Interviewer: How does a binder pair with an exposed strand edge while also covering greasy side chains and holding an extended tail?

Designer: That is the problem this site on fungal Sm protein F poses. Every structure and binding verdict here comes from computation, not measurement.

Interviewer: The target sequence is: MSFAPLNPRPMLQDLVSRTVLVRLKWGEVEYKGTLVSVDSYMNLQLSGTEEYIADKPTGSLGQVLIRCNNVLWVRGADEGKDADAAMTG

The starting minibinder, of 89 residues, is: SPDFDEQEFIISLEAYYRLVSRLLARGYEVIDEILVLEGIEGRPTFIYIFRNDDGDVVVLVAYKPKDDPDRVRVIAYDTPGLDLEPFIQ

Predicted structure:
């Protein structure tokens, strides 16, 4: 069992089938959805995708393909975790 | 931040996984993971948030430096003031 991998592809593969939040490099755009696949170029396919711009929901999308070059960061976003306590201590 | 102690290590990949393994042995579990594709020094940067049953938090920010790809730079933040040096021994 591999915990906390330091290679992008294994880390992203661990997120497949989970809800993720993807932040783009520009536009203050975030996509939240189920990570369906990660291809050999690390492009991301999301399903059930919700779009946020400047932290405001702007629409529901279905399937979204996000090119790796546009991605700033990817985060696990499972419902039910208490992220506030984790970040502030 | 007044609520966090910061520690920095430049260590082997093996020592990084010892650090992770020893956190897990202390009852910490990964509750959040973030990949920043072009993070510190332009390197893929991994943020792993660990929490134990007492609510103590350790955040590891890790990446492989450009100049020494066999090493891992880890910046650790923790709320309990845990000395992590023994964990990498």
């Amino acid at each position: 069992m591999s915990f906390a991998p330091l290679n992008p592809r294994p880390m992203l593969q661990d997120l497949v089938s989970r809800t993720v939040l993807v932040r783009l490099k520009w536009g203050e755009v975030e996509y939240k959805g189920t990570l369906v696949s990660v291809d050999s170029y690390m492009n991301l396919q999301l399903s059930g995708t919700e779009e946020y711009i400047a932290d405001k929901p702007t629409g529901s999308l279905g399937q979204v393909l996000i090119r790796c070059n546009n991605v700033l960061w990817v985060r696990g976003a499972d419902e039910g975790k208490d992220a506030d306590a984790a970040m502030t201590g | 931040s007044p609520d966090f102690d910061e520690q920095e290590f430049i260590i082997s990949l093996e020592a990084y996984y010892r650090l992770v393994s020893r956190l897990l042995a202390r009852g910490y579990e990964v509750i959040d993971e973030i990949l920043v594709l072009e993070g510190i020094e332009g390197r893929p940067t991994f943020i792993y948030i660990f929490r134990n049953d007492d609510g103590d938090v350790v955040v590891l920010v890790a990446y492989k430096p450009k100049d020494d790809p066999d090493r891992v730079r880890v910046i650790a933040y923790d709320t309990p003031g845990l000395d992590l040096e023994p964990f990498i021994q």

What does the binder change Tyr48Leu do?

Designer: Tyr48, on strand 3, lies against target Ala4 and Pro5, hydrogen-bonding to the latter's backbone. Predicted binding is reduced. Leucine meets target Phe3 instead, and helix 1 loses contacts with target Ala4, suggesting a looser tail in this setting.

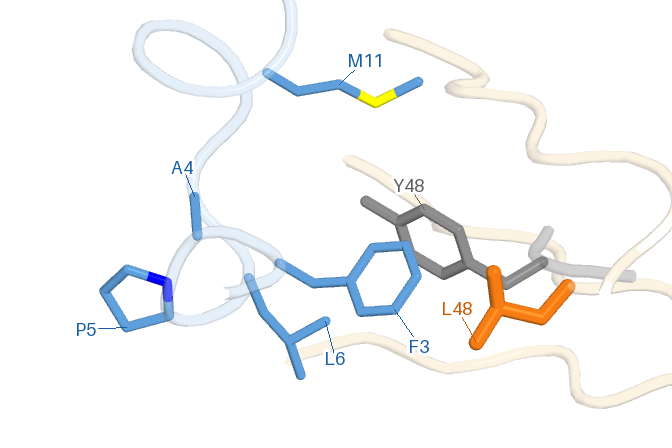
Tyr48Leu near target Phe3, Ala4 and Pro5, with the old side chain gray, the new orange and target residues blue. These views use one predicted model apiece and draw its polar contacts as dashes; the text counts only contacts that most of the models share.

Interviewer: And Leu13Ala+Tyr16Arg+Ile34Met?

Designer: On helix 1, Leu13 grazes target Leu6 and Tyr16 holds Ala4 and Leu6; on strand 2, Ile34 covers target Trp73 and Arg75. This is predicted to bind far worse. No reliable complex emerges, leaving the cause open.

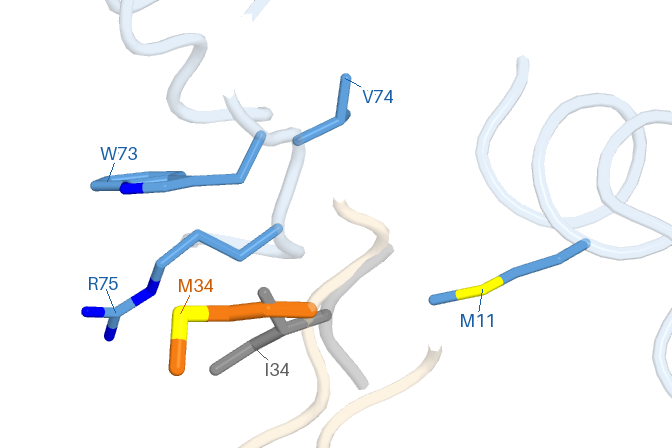
Ile34Met beside target Trp73 and Arg75.

Interviewer: What about Phe50Gly?

Designer: Phe50, on strand 3, has no lasting target contact. The predicted effect is negative. Glycine only brushes target Phe3; its flexibility may weaken the binder's sheet.

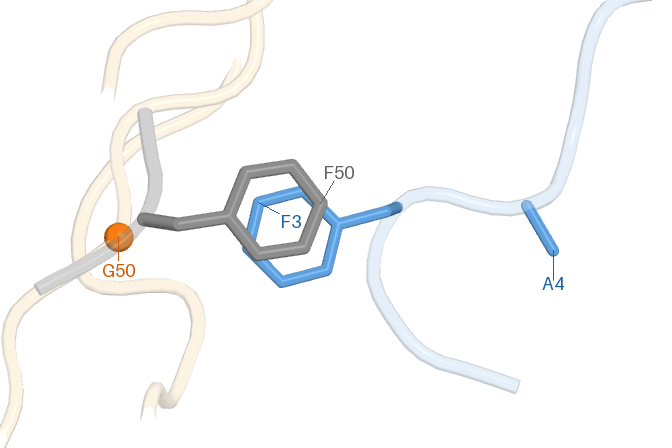
Phe50Gly near target Phe3 and Ala4.

Interviewer: Ile31Met?

Designer: Ile31, on strand 2, hydrogen-bonds through its backbone to target Lys81. Predicted binding is greatly reduced, with no dependable placement. That contact doesn't explain it, since methionine offers the same backbone.

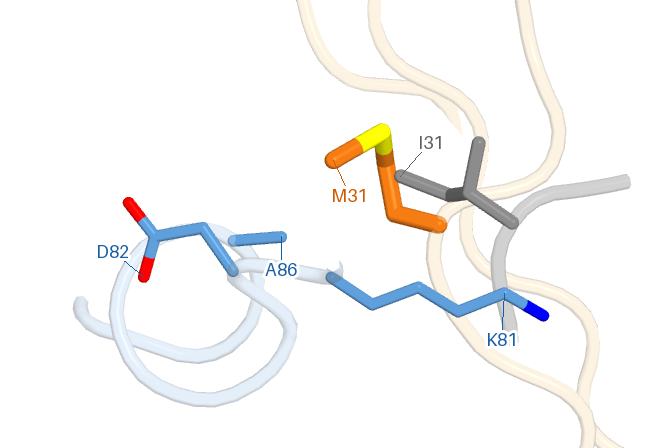
Ile31Met near target Lys81 and Asp82.

Interviewer: How does Val36Ile+Glu38Gln+Phe46Val fare?

Designer: Val36 touches target Trp73, Glu38 pairs with target Lys25, and Phe46, on strand 3, spans target Leu6, Asn7, Pro8 and Met11. The predicted effect is strongly negative. The arrangement becomes uncertain; losing the charge or the ring could contribute.

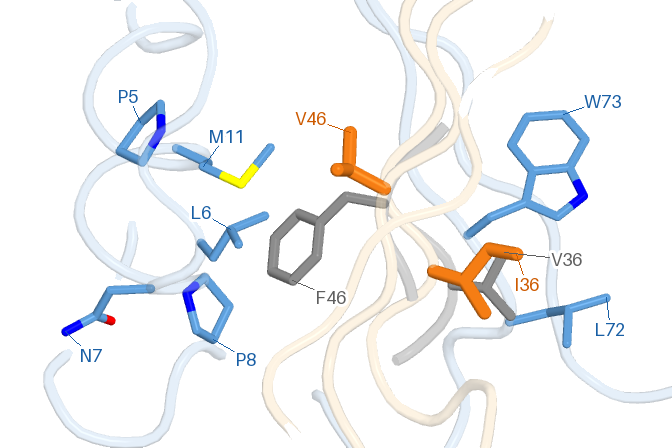
Phe46Val and Val36Ile with target Pro8, Met11 and Trp73.

Interviewer: And Asp32Gln?

Designer: Asp32, on strand 2, forms a salt bridge with target Arg75. Predicted binding is improved, making this the working design. Glutamine hydrogen-bonds to target Arg75 and the Gly76 backbone, so a longer, neutral amide may suit this edge better.

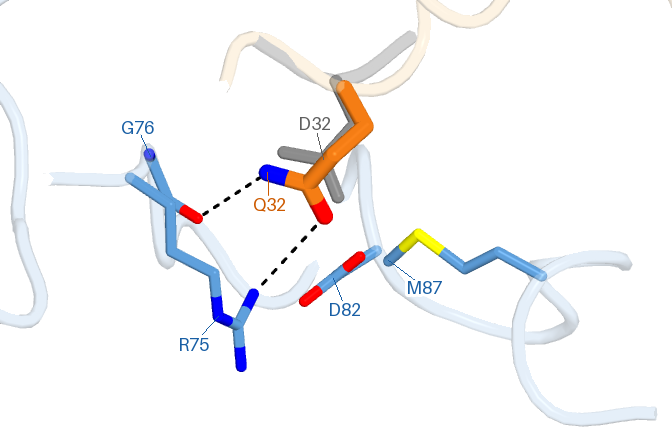
Asp32Gln beside target Arg75 and Gly76.

Interviewer: What about Tyr16Trp+Glu33Ile+Phe46Arg?

Designer: Tyr16 and Phe46 hold the target's tail; Glu33, on strand 2, pairs with target Arg18, Lys81 and the Gly76 backbone. This is predicted to bind much worse. No trustworthy structure results, though burying arginine among nonpolar residues is plausibly costly.

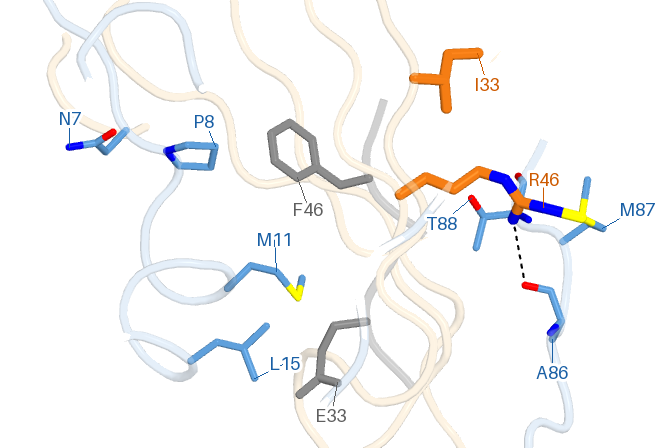
Phe46Arg and Glu33Ile with target Pro8, Met11 and Leu15.

Interviewer: Tyr16Ile+Tyr17Arg+Leu35Phe+Leu37Glu?

Designer: Both tyrosines border the tail. Leu35 covers target Pro8, Met11 and Leu12, loop residue Leu37 touches target Val71, and both leucines pair with the target's backbone. Predicted binding is sharply reduced. Placement is unreliable; crowding or charge on a greasy surface might be responsible.

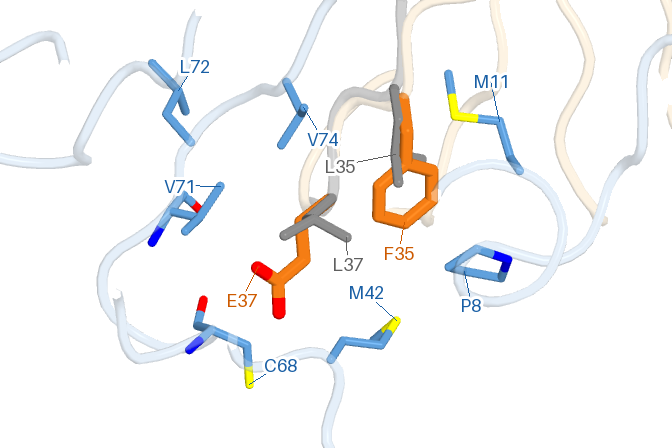
Leu35Phe and Leu37Glu, laid onto the earlier design's pose, near target Met11 and Val71.

Interviewer: What happens with Glu33Arg+Leu37Phe+Asp68Glu?

Designer: Glu33 bridges target Arg18 and Lys81, Leu37 meets target Val71, and loop residue Asp68 has no steady partner. The predicted effect is positive, and all three join the working design. Arg33 pairs with target Glu79, despite nearby Arg18, while Gln32 loses its hydrogen bonds. Phe37 reaches target Met42, Cys68, Val71 and Val74. Fuller hydrophobic packing may help, but no change is isolated.

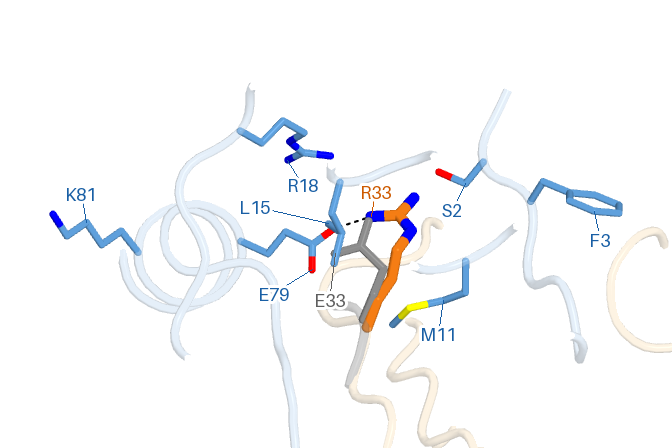
Glu33Arg near target Arg18, Glu79 and Lys81.

Interviewer: And Phe37Trp+Phe46Pro+Arg51Gln+Lys64Glu?

Designer: Phe37 occupies that patch, Phe46 spans the tail, Arg51 lacks stable contact, and loop residue Lys64 holds target Leu6 and Asn7. This is predicted to bind worse. Tryptophan touches more of the target, but Pro46 keeps only target Met11 and Glu64 disengages. Proline may also distort strand 3.

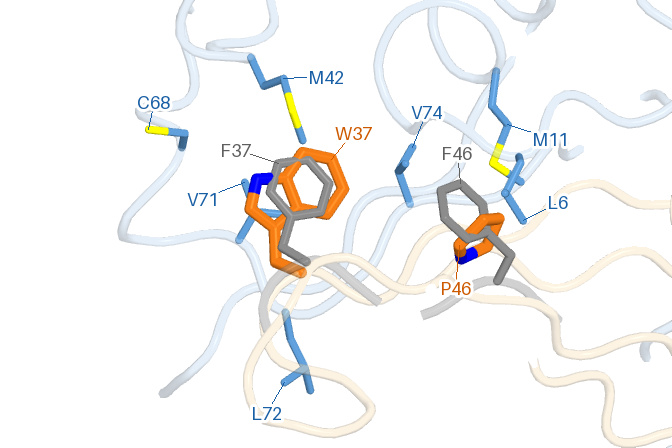
Phe37Trp and Phe46Pro with target Met11, Met42 and Val74.

Interviewer: Leu24Phe+Leu35Ala+Lys64Leu+Val72Ala?

Designer: Leu24, on helix 1, currently lacks a steady partner; Leu35 covers target Pro8, Met11 and Leu12; Lys64 and Val72 touch target Leu6. Predicted binding is reduced. Phe24 gains target Phe3, but Leu64 loses the bond to target Asn7 and both alanines cover less, possibly leaving gaps.

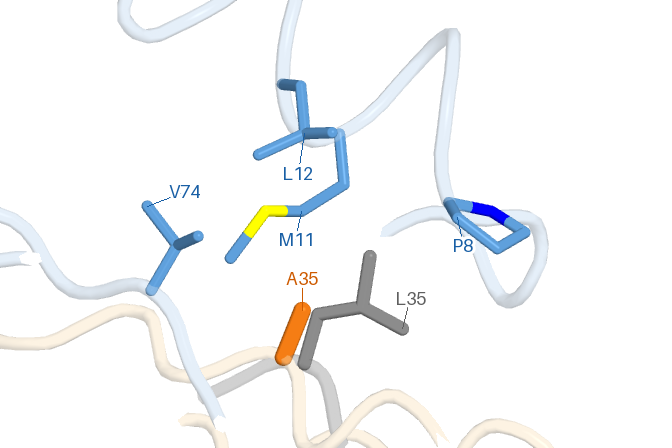
Leu35Ala beside target Pro8, Met11 and Leu12.

Interviewer: What about Tyr17Phe+Val36Ala+Phe37Tyr?

Designer: Tyr17 skims the tail, Val36 grazes target Leu72 and Trp73, and Phe37 fills the hydrophobic patch. The predicted effect is strongly negative. Tyr37 adds a hydrogen bond to target Met42's backbone and Phe17 meets target Ala4, but hydrogen bonds to the tail disappear. Accommodating the hydroxyl might shift the binder.

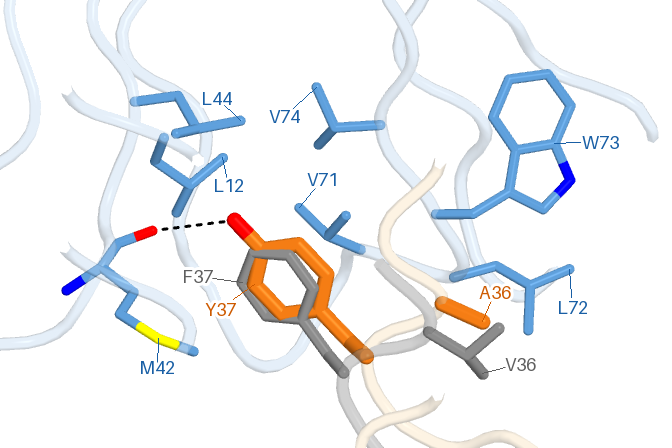
Phe37Tyr and Val36Ala with target Met42, Leu72 and Trp73.

Interviewer: And Pro44Ile?

Designer: Pro44, in a loop, rests on target Pro8. This is predicted to bind far worse. Isoleucine still touches Pro8, while contacts with target Ala4 and Cys68 slip elsewhere. Proline probably sets the loop's shape.

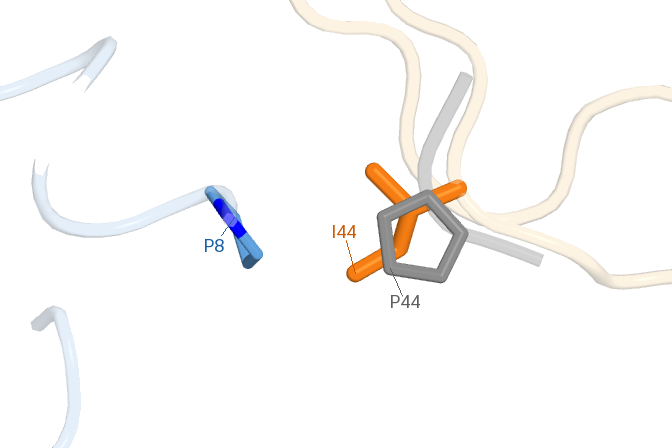
Pro44Ile beside target Pro8.

Interviewer: Tyr16Phe+Tyr17Glu+Lys64Ile?

Designer: Tyr16 and Lys64 hydrogen-bond to target Ala4 and Asn7 respectively; Tyr17 skims the tail. Predicted binding is essentially unchanged. Those bonds vanish, but Phe16 retains target Leu6 and Phe37 gains target Leu12, so the bonds seem dispensable or compensated.

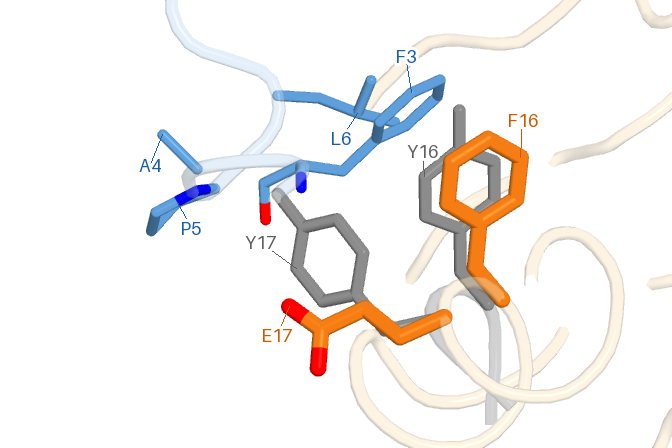
Tyr16Phe and Tyr17Glu near target Ala4 and Leu6.

Interviewer: How about Tyr16Asp+Pro44Phe+Tyr48Val?

Designer: Between them, the tyrosines hold target Ala4, Pro5 and Leu6; Pro44 meets target Pro8. Predicted binding is greatly reduced. Asp16 and Val48 touch only target Phe3, while Phe44 reaches target Pro8 and Met42. Thinner tail packing and an altered loop could both matter.

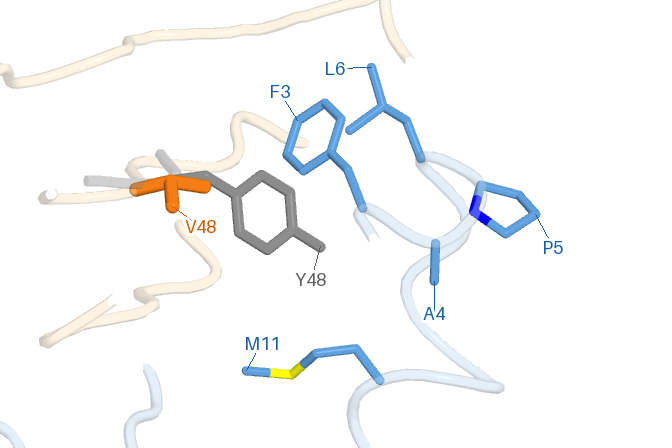
Tyr48Val near target Phe3, Ala4 and Pro5.

Interviewer: And Leu13Lys+Glu29Arg+Tyr48Leu+Asp53Lys?

Designer: Leu13 grazes target Leu6, and Tyr48 holds target Ala4 and Pro5. Glu29, on strand 2, and loop residue Asp53 lack steady partners. This is predicted to bind better and becomes the working design. Lys13, Arg29 and Leu48 lie against target Leu6, Met87 and Ala4 respectively. Tyr48Leu alone is unfavorable in the starting design, so its companions or the earlier changes may compensate.

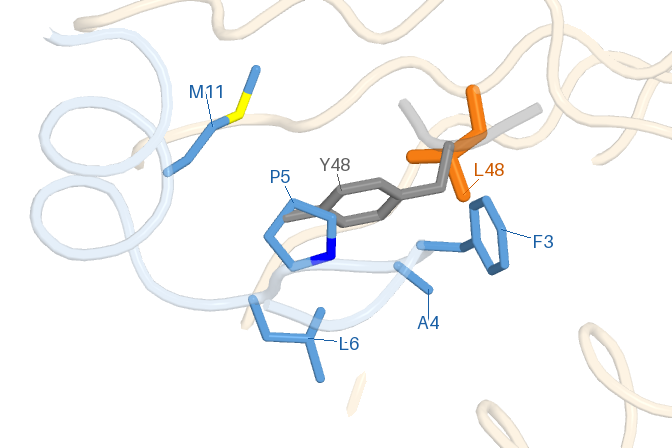
Tyr48Leu near target Ala4, Pro5 and Leu6.

Interviewer: Which design is best overall?

Designer: The one carrying Leu13Lys+Glu29Arg+Asp32Gln+Glu33Arg+Leu37Phe+Tyr48Leu+Asp53Lys+Asp68Glu. It has a confidently modelled interface and is predicted to bind far better than the start.

Its sequence is: SPDFDEQEFIISKEAYYRLVSRLLARGYRVIQRILVFEGIEGRPTFILIFRNKDGDVVVLVAYKPKDEPDRVRVIAYDTPGLDLEPFIQ

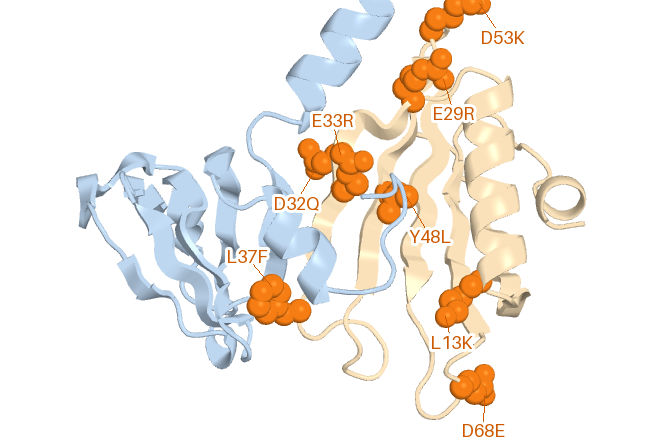
The whole final complex, target pale blue and binder pale orange, with side chains that differ from the start as orange spheres.

Interviewer: So what does this target want?

Designer: The predictions favor backbone pairing flanked by fitted hydrophobic side chains. Binder Leu35 and Phe37 hydrogen-bond to target Val74 and Leu72, with the leucine covering target Pro8, Met11 and Leu12 and the ring filling the patch around target Met42. Along the tail, they favor aromatic residues at binder positions 16 and 46, and proline at 44. The polar end suits glutamine at 32 and, less certainly, arginine at 33 facing target Glu79.

They argue against Pro44Ile, Ile31Met and Phe50Gly, each unfavorable alone. Evidence from combined changes also discourages shrinking binder Leu35 or Phe46, or putting charge at 37 or 46. Extra contact at one position does not ensure better predicted binding when the rest of the interface gives way.